# Designing a minibinder against an oxygenase ferredoxin

The target, the ferredoxin subunit of a non-heme iron oxygenase from Pseudomonadota, presents a surface where acidic side chains lie among aromatic rings, small nonpolar residues and exposed backbone. A binder has to cover the nonpolar parts while compensating the polar groups for the water they lose. Nothing here has been assayed: the structures and all effects on binding are a model's predictions.

Target sequence: MVETAVLCPVADIPEGEIRAEFLPNGTVIALYKVDGDIYATEDTCTHGAASLSEDGTLKGKVVECSWHNGCFDITTGEACASPCSEALRTYPVKIVGGIINVEYEGS

Starting binder: DEEERVIRRAREMIREMIRSGVRRGDKRIQDGIVVVYRPFRGTFRVFWRENGRSVVRRIDENGNVLPPLQ

Predicted structure:
Amino acid sequence: MVETAVLCPVADIPEGEIRAEFLPNGTVIALYKVDGDIYATEDTCTHGAASLSEDGTLKGKVVECSWHNGCFDITTGEACASPCSEALRTYPVKIVGGIINVEYEGS
Amino acid sequence: DEEERVIRRAREMIREMIRSGVRRGDKRIQDGIVVVYRPFRGTFRVFWRENGRSVVRRIDENGNVLPPLQ
Repeated sequence: MVETAVLCPVADIPEGEIRAEFLPNGTVIALYKVDGDIYATEDTCTHGAASLSEDGTLKGKVVECSWHNGCFDITTGEACASPCSEALRTYPVKIVGGIINVEYEGS
Repeated sequence: DEEERVIRRAREMIREMIRSGVRRGDKRIQDGIVVVYRPFRGTFRVFWRENGRSVVRRIDENGNVLPPLQ
């Protein structure tokens, strides 16, 4: 069942920042602000257990994980280079009245 | 205050996680508090909501609250 999580104002996120958030089901996600737009992926790098919000570097719409040099497109979740092959889960983002909302699978 | 209460509870959750043997990806959820083990750093991230906003803190294995990463 698809549910919506109400997270935080867009204005709370500086441009180029990777911010950790958590969903009502306890899942930790990463939010990215690029050119004023908000994107969301799972926070854990699929190649290893590194956190994108703690260990990631954002370069345009590509996030790089420092632990295993993972590289992902934040808009699609697709891995950009070897050795990473497994895509990140992404979450649809909707801005409602300046507030970030994320759709996710509840129960 | 609310943070002090949450940190006290989180320390209990962390001790239980350590006692049971932490592993990559270990997570505990209780009473709106989420604790996640970070094996690469050897620390725990603690998430909760306060006044409709999420708060995150880092705590080490000894229960010390760590400064935020830059």

All mutations are in the binder. Each mutant is made from, and compared with, the best design so far, called the incumbent.

## The acidic patches and the W67 loop

The first mutant combines R49M and R53V. R49, on the binder's strand 3, forms a salt bridge with target E21, lies against F22 and hydrogen-bonds to its backbone. R53, on strand 4, touches target P9 and pairs with D12. The mutant scores far below the starting design and has no reliable placement on the target. Removing both charges together may leave this end of the interface poorly anchored.

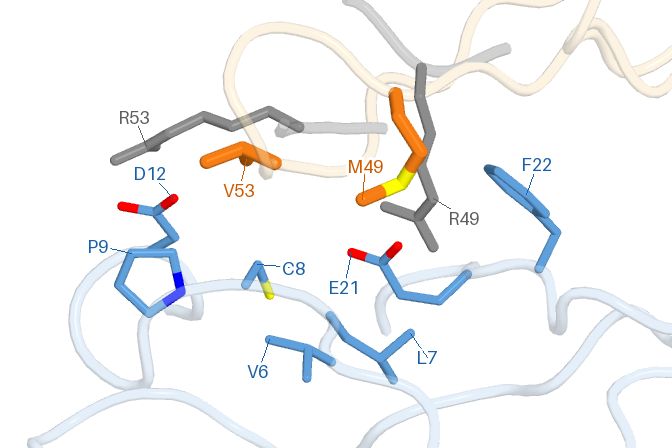
R49M and R53V near target P9, D12, E21 and F22, with old side chains gray, new ones orange and target residues blue. Here and below, any dashes link polar atoms that lie close in one sampled model; some don't hold up in repeat predictions, and the text doesn't count them.

R28L changes a strand 1 residue with no consistent target contact, while R38N replaces a strand 2 arginine that touches target S51 and pairs with E54 and D55. This mutant is predicted to bind more tightly and becomes the incumbent. N38 hydrogen-bonds to the same acids, and binder R41 trades its E54 salt bridge for a bond to that residue's backbone. A neutral amide may relieve crowding among arginines, though R28L could also contribute.

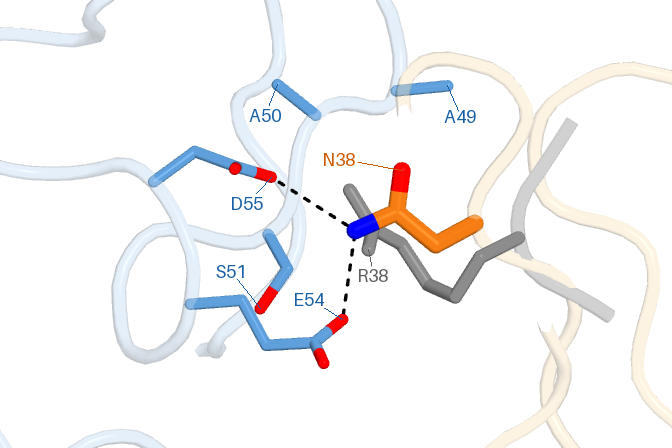
R38N beside target S51, E54 and D55.

Next come I29A, F40M and E50R. I29, on strand 1, rests on target G26; the loop residue F40 covers target A49, A50, W67 and H68; and binder E50 has no steady partner. The result scores below the incumbent. A29 loses contact and M40 keeps only W67. Reduced packing may matter in this combination, but no single mutation can be blamed.

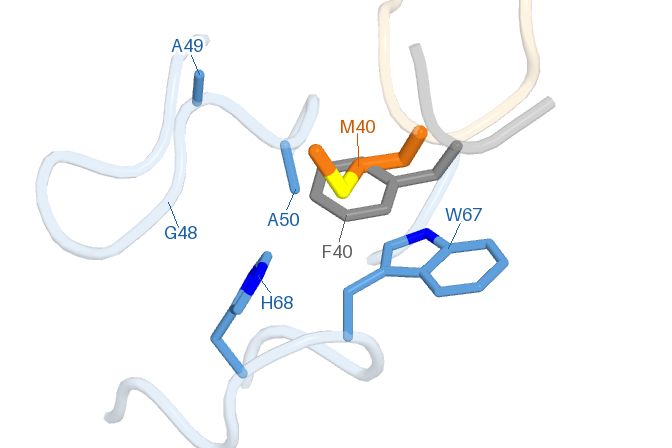
F40M with target A49, A50, W67 and H68.

F40M and E50R are tried again, now with K27E and V36A. K27, on strand 1, hydrogen-bonds to the backbone of target G26, and V36, on strand 2, grazes target V28. Predicted binding is tighter, and all four mutations carry forward. E27 lies against target T27 and V28 and bonds to the V28 backbone, M40 touches target A50 and W67, and A36 remains marginal. Binder I29 also reaches target N25, and R49 pairs with E21 as it does in the starting design. Better seating of strand 1 is a plausible explanation.

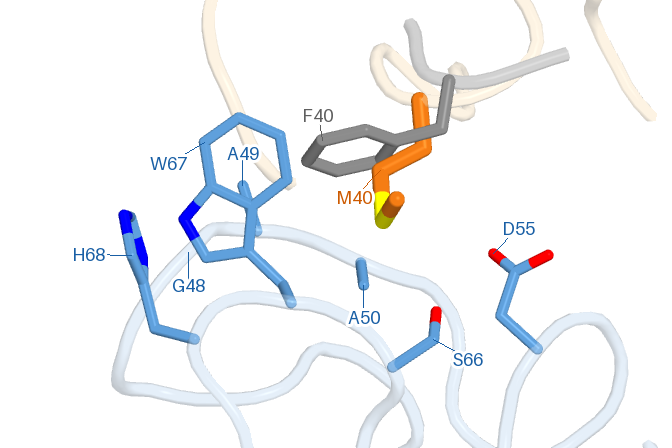
F40M among target A50, S66, W67 and H68.

## Strand 3 and its neighboring loops

W48Y, R49I and R58H alter a tryptophan that brushes target F22, the arginine spanning target E21 and F22, and a strand 4 arginine paired with target E54. The mutant scores far below the incumbent, with no dependable bound structure. Losing salt bridges at separate patches may be more than the interface can absorb.

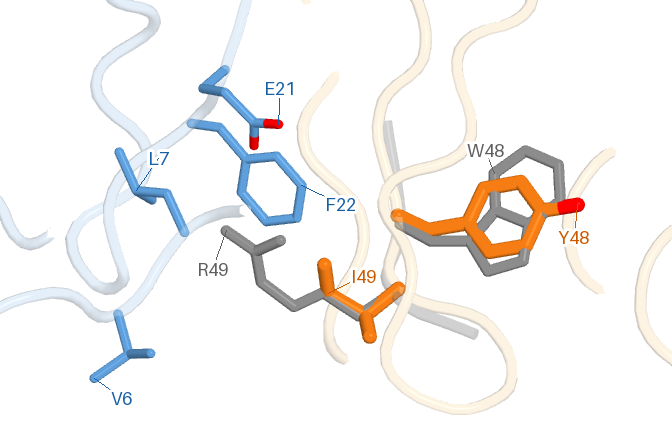
R49I and W48Y, overlaid on the earlier design's pose, near target E21 and F22.

G32I adds a side chain where strand 2 only skims target F22, and R49K shortens the cation serving target E21 and F22. Binding is predicted to be much weaker. K49 still touches F22 but loses the salt bridge and backbone bond, and I32 finds no lasting contact, although M40 gains target H68. Lysine apparently cannot reproduce arginine's bonding here, but the bulk added at position 32 could equally be responsible.

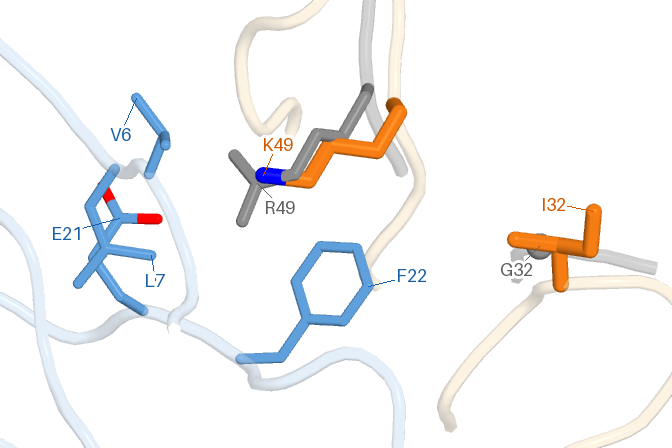
R49K and G32I beside target E21 and F22.

R24Y and P39E change loop residues that both touch target A49. With them comes R45E, at a strand 3 arginine that pairs with target D43 and E54 and hydrogen-bonds to S51 and S53. This combination scores far below the incumbent and cannot be placed with confidence. Repulsion is a likely contributor, since a carboxylate now faces the target's acids.

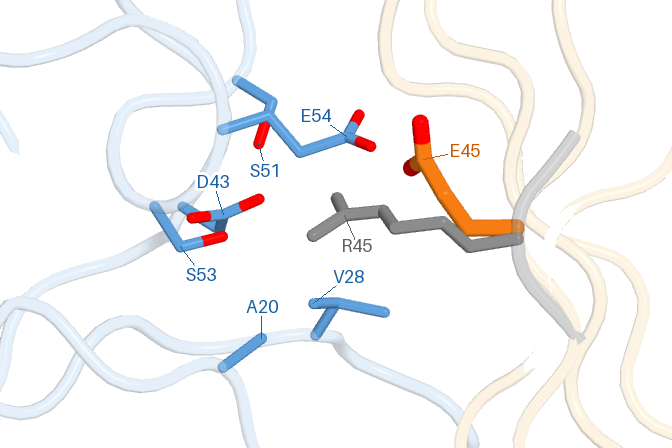
R45E, overlaid on the earlier design's pose, facing target D43, S51, S53 and E54.

Another mutant carries E27K, M40Q, F47W and R49V. E27 holds target T27 and V28, M40 meets target A50 and W67, and R49 spans target E21 and F22. F47, on strand 3, sits on the nonpolar patch of target A20, F22 and V28. The mutant is predicted to bind far more weakly, and no convincing complex emerges. Tryptophan may be too large for that patch, though the other mutations obscure its role.

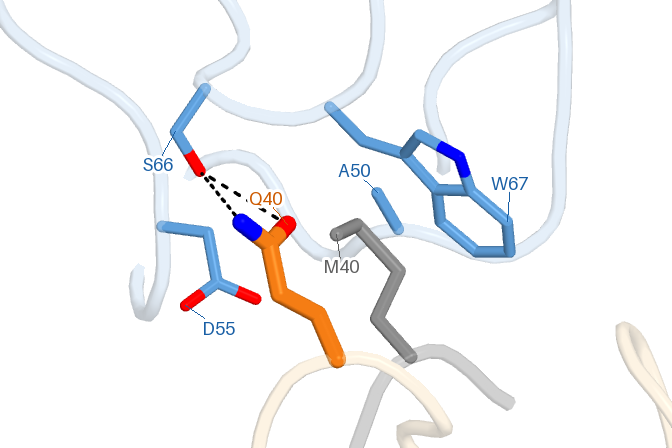
M40Q near target A50, D55, S66 and W67.

G25L replaces a loop glycine in glancing contact with target T44, and R49L removes the arginine at target E21 and F22. The mutant scores about level with the incumbent, which stays. L49 keeps only the F22 packing, while L25 covers target T44, A49 and A50, and binder R24 leaves A49. The polar bonds of R49 are therefore dispensable in this setting, perhaps because leucine fits F22 well or because the new loop packing compensates.

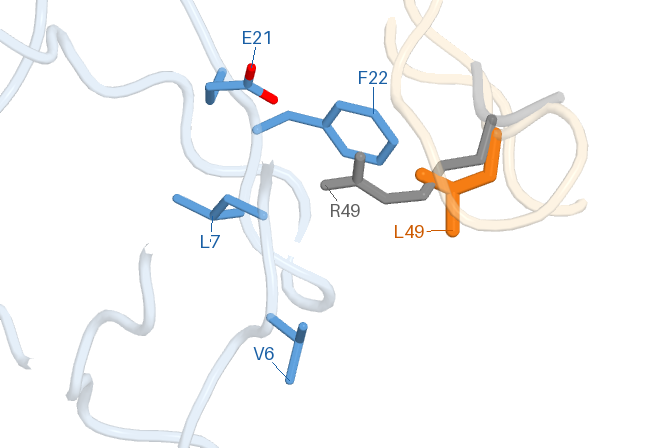
R49L beside target E21 and F22.

R24K and E27K put lysines in place of the arginine on target A49 and the glutamate along target T27 and V28. Predicted binding is essentially unchanged, and neither mutation is kept. K24 still touches A49, K27 settles on target G26 and T27, and binder I29 loses target N25 and G26. This edge seems to tolerate rearrangement, even with a charge reversed.

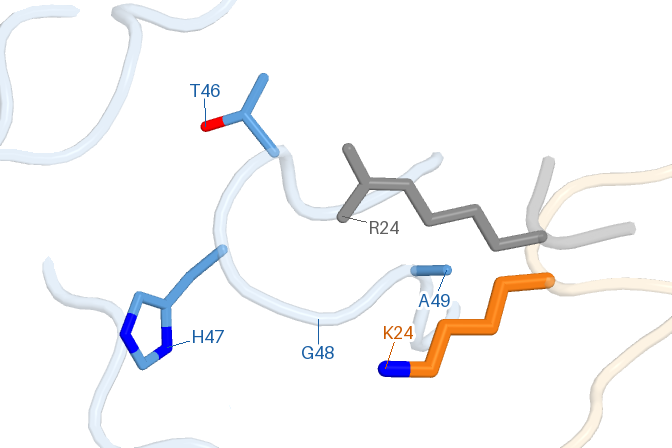
R24K near target H47, G48 and A49.

## The arginines around E54 and D12

R41Q, R53E and R58W each remove an arginine. R41 pairs with target D55 and bonds to the E54 backbone, R53 engages target P9 and D12, and R58 pairs with target E54. The mutant scores far below the incumbent and lacks a credible docking geometry. Charge complementarity probably suffers, particularly with a glutamate introduced near D12.

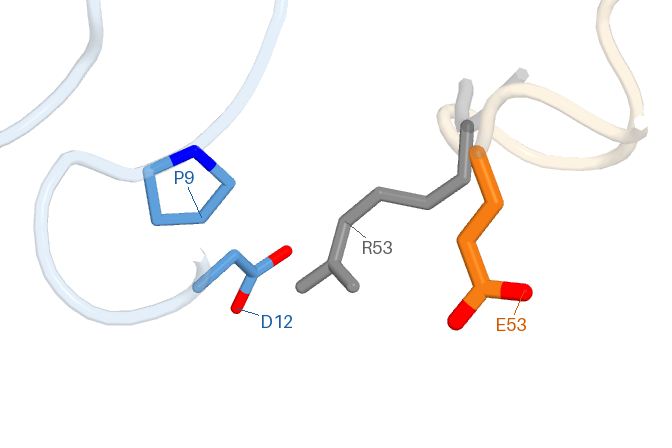
R53E, overlaid on the earlier design's pose, beside target P9 and D12.

R45I and R58Y replace arginines that share target E54, with R45 also reaching target D43, S51 and S53. Much weaker binding is predicted, and the binder's position becomes uncertain. Neither replacement is charged and isoleucine's side chain cannot hydrogen-bond, so this polar cluster is probably left short of partners.

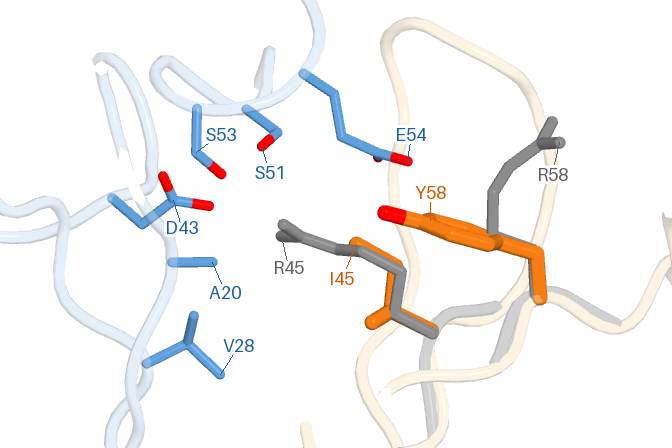
R45I and R58Y, overlaid on the earlier design's pose, near target D43, S51, S53 and E54.

## The strand 1 edge and the center of the sheet

E27S and I29L alter the strand 1 residues lying along target N25 to V28, while F47R and R49S alter the strand 3 pair around target F22. The mutant scores far below the incumbent, with no trustworthy contacts to inspect. Placing a charge on the nonpolar patch under F47 is one likely cost.

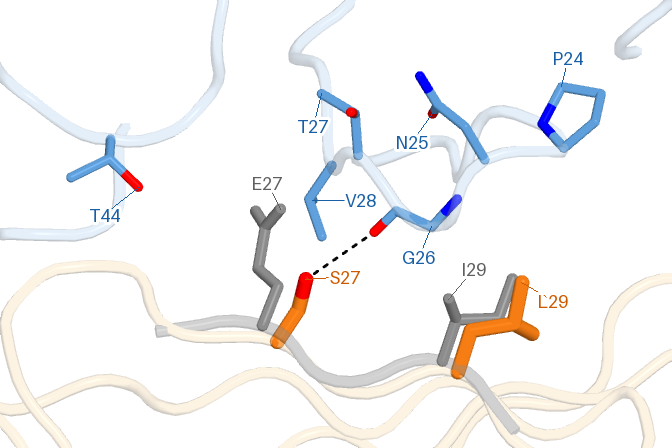
E27S and I29L along target N25, G26, T27 and V28.

R24L, R45P and R49K change, respectively, the arginines at target A49, at the D43 and E54 cluster, and at E21 and F22. The mutant is predicted to bind much more weakly and finds no well-defined orientation. Proline cannot supply the polar network of R45 and may also distort the strand, as it lacks a backbone NH.

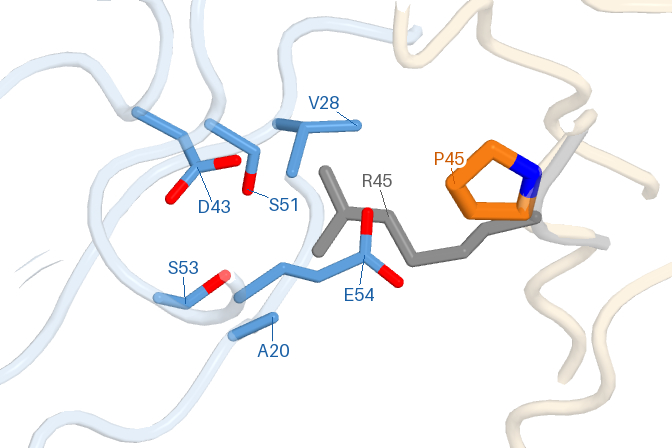
R45P, overlaid on the earlier design's pose, near target D43, S51, S53 and E54.

E27K, I29A and Q30P fall in strand 1 and the loop after it. E27 contacts target T27 and V28, I29 rests on target N25 and G26, and Q30 has no regular partner. This mutant scores above the incumbent and replaces it. None of the new residues holds a steady contact. Instead, binder D26 lies against target V28 and bonds to its backbone, and binder L28 gains target N25. Proline may shape the turn so that these neighbors sit better, but its effect is not isolated.

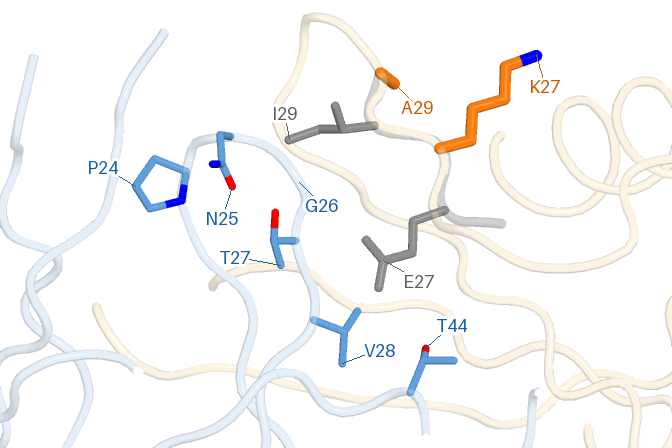
E27K and I29A along target N25, G26, T27 and V28.

D26Y replaces the aspartate now bonded to target V28, and F47T removes the ring covering target A20, F22 and V28. Predicted binding is far weaker, and the model cannot settle on a complex. Threonine is probably too small and polar for the patch, and tyrosine may disturb the strand edge.

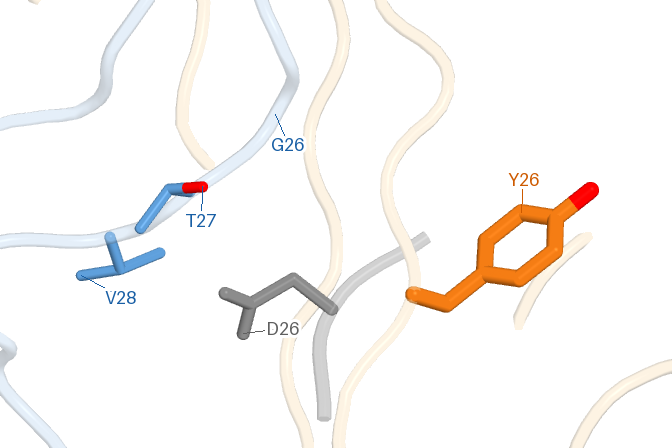
D26Y, overlaid on the earlier design's pose, beside target G26, T27 and V28.

L28M, R41K and F47L change the leucine on target N25 and G26, the arginine at target E54 and D55, and the ring on the nonpolar patch. The mutant scores far below the incumbent. M28 shifts to target P24 and G26, K41 keeps the D55 salt bridge but loses the backbone bond, and L47 reaches only target F22. Binder R58 also loses E54. Each mutation preserves charge or hydrophobicity, so accumulated losses of fit are the likely cause.

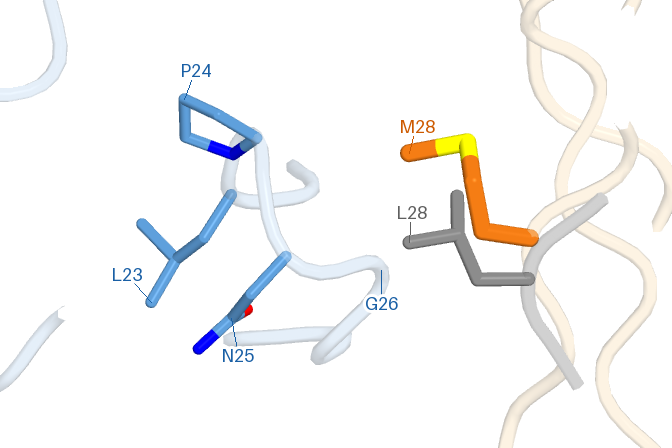
L28M near target P24, N25 and G26.

## The whole interface

The best design carries R28L, I29A, Q30P, V36A, R38N, F40M and E50R, with position 27 back at lysine. It scores far above the start, and its interface is predicted with confidence.

Final binder: DEEERVIRRAREMIREMIRSGVRRGDKLAPDGIVVAYNPMRGTFRVFWRRNGRSVVRRIDENGNVLPPLQ

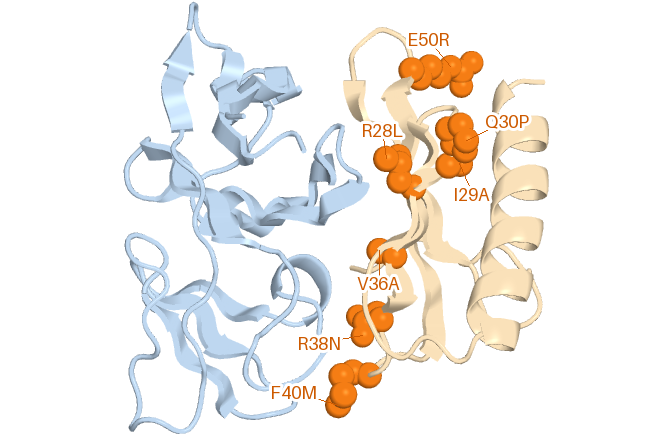
The final complex, with the target pale blue, the binder pale orange and side chains that differ from the start as orange spheres.

The predictions favor an interface built on binder strand 3, with phenylalanine at 47 covering target A20, F22 and V28, and arginine at 45 serving target D43, S51, S53 and E54. Every mutant that changes either scores far lower, although each also carries other mutations. Around them, binder R41, R58 and the neutral N38 meet target E54 and D55, while R53 meets target D12. At 49, arginine both covers target F22 and pairs with E21; leucine, alongside G25L, is the only replacement tried that holds level.

The edges allow more freedom. The favored designs lay strand 1 along target N25 to V28, with a hydrogen bond to the V28 backbone, and accept methionine at 40 against target W67. The predictions argue against stripping several arginines at once, pointing carboxylates at the target's acids, putting proline at 45, or assuming that a similar side chain can stand in for F47.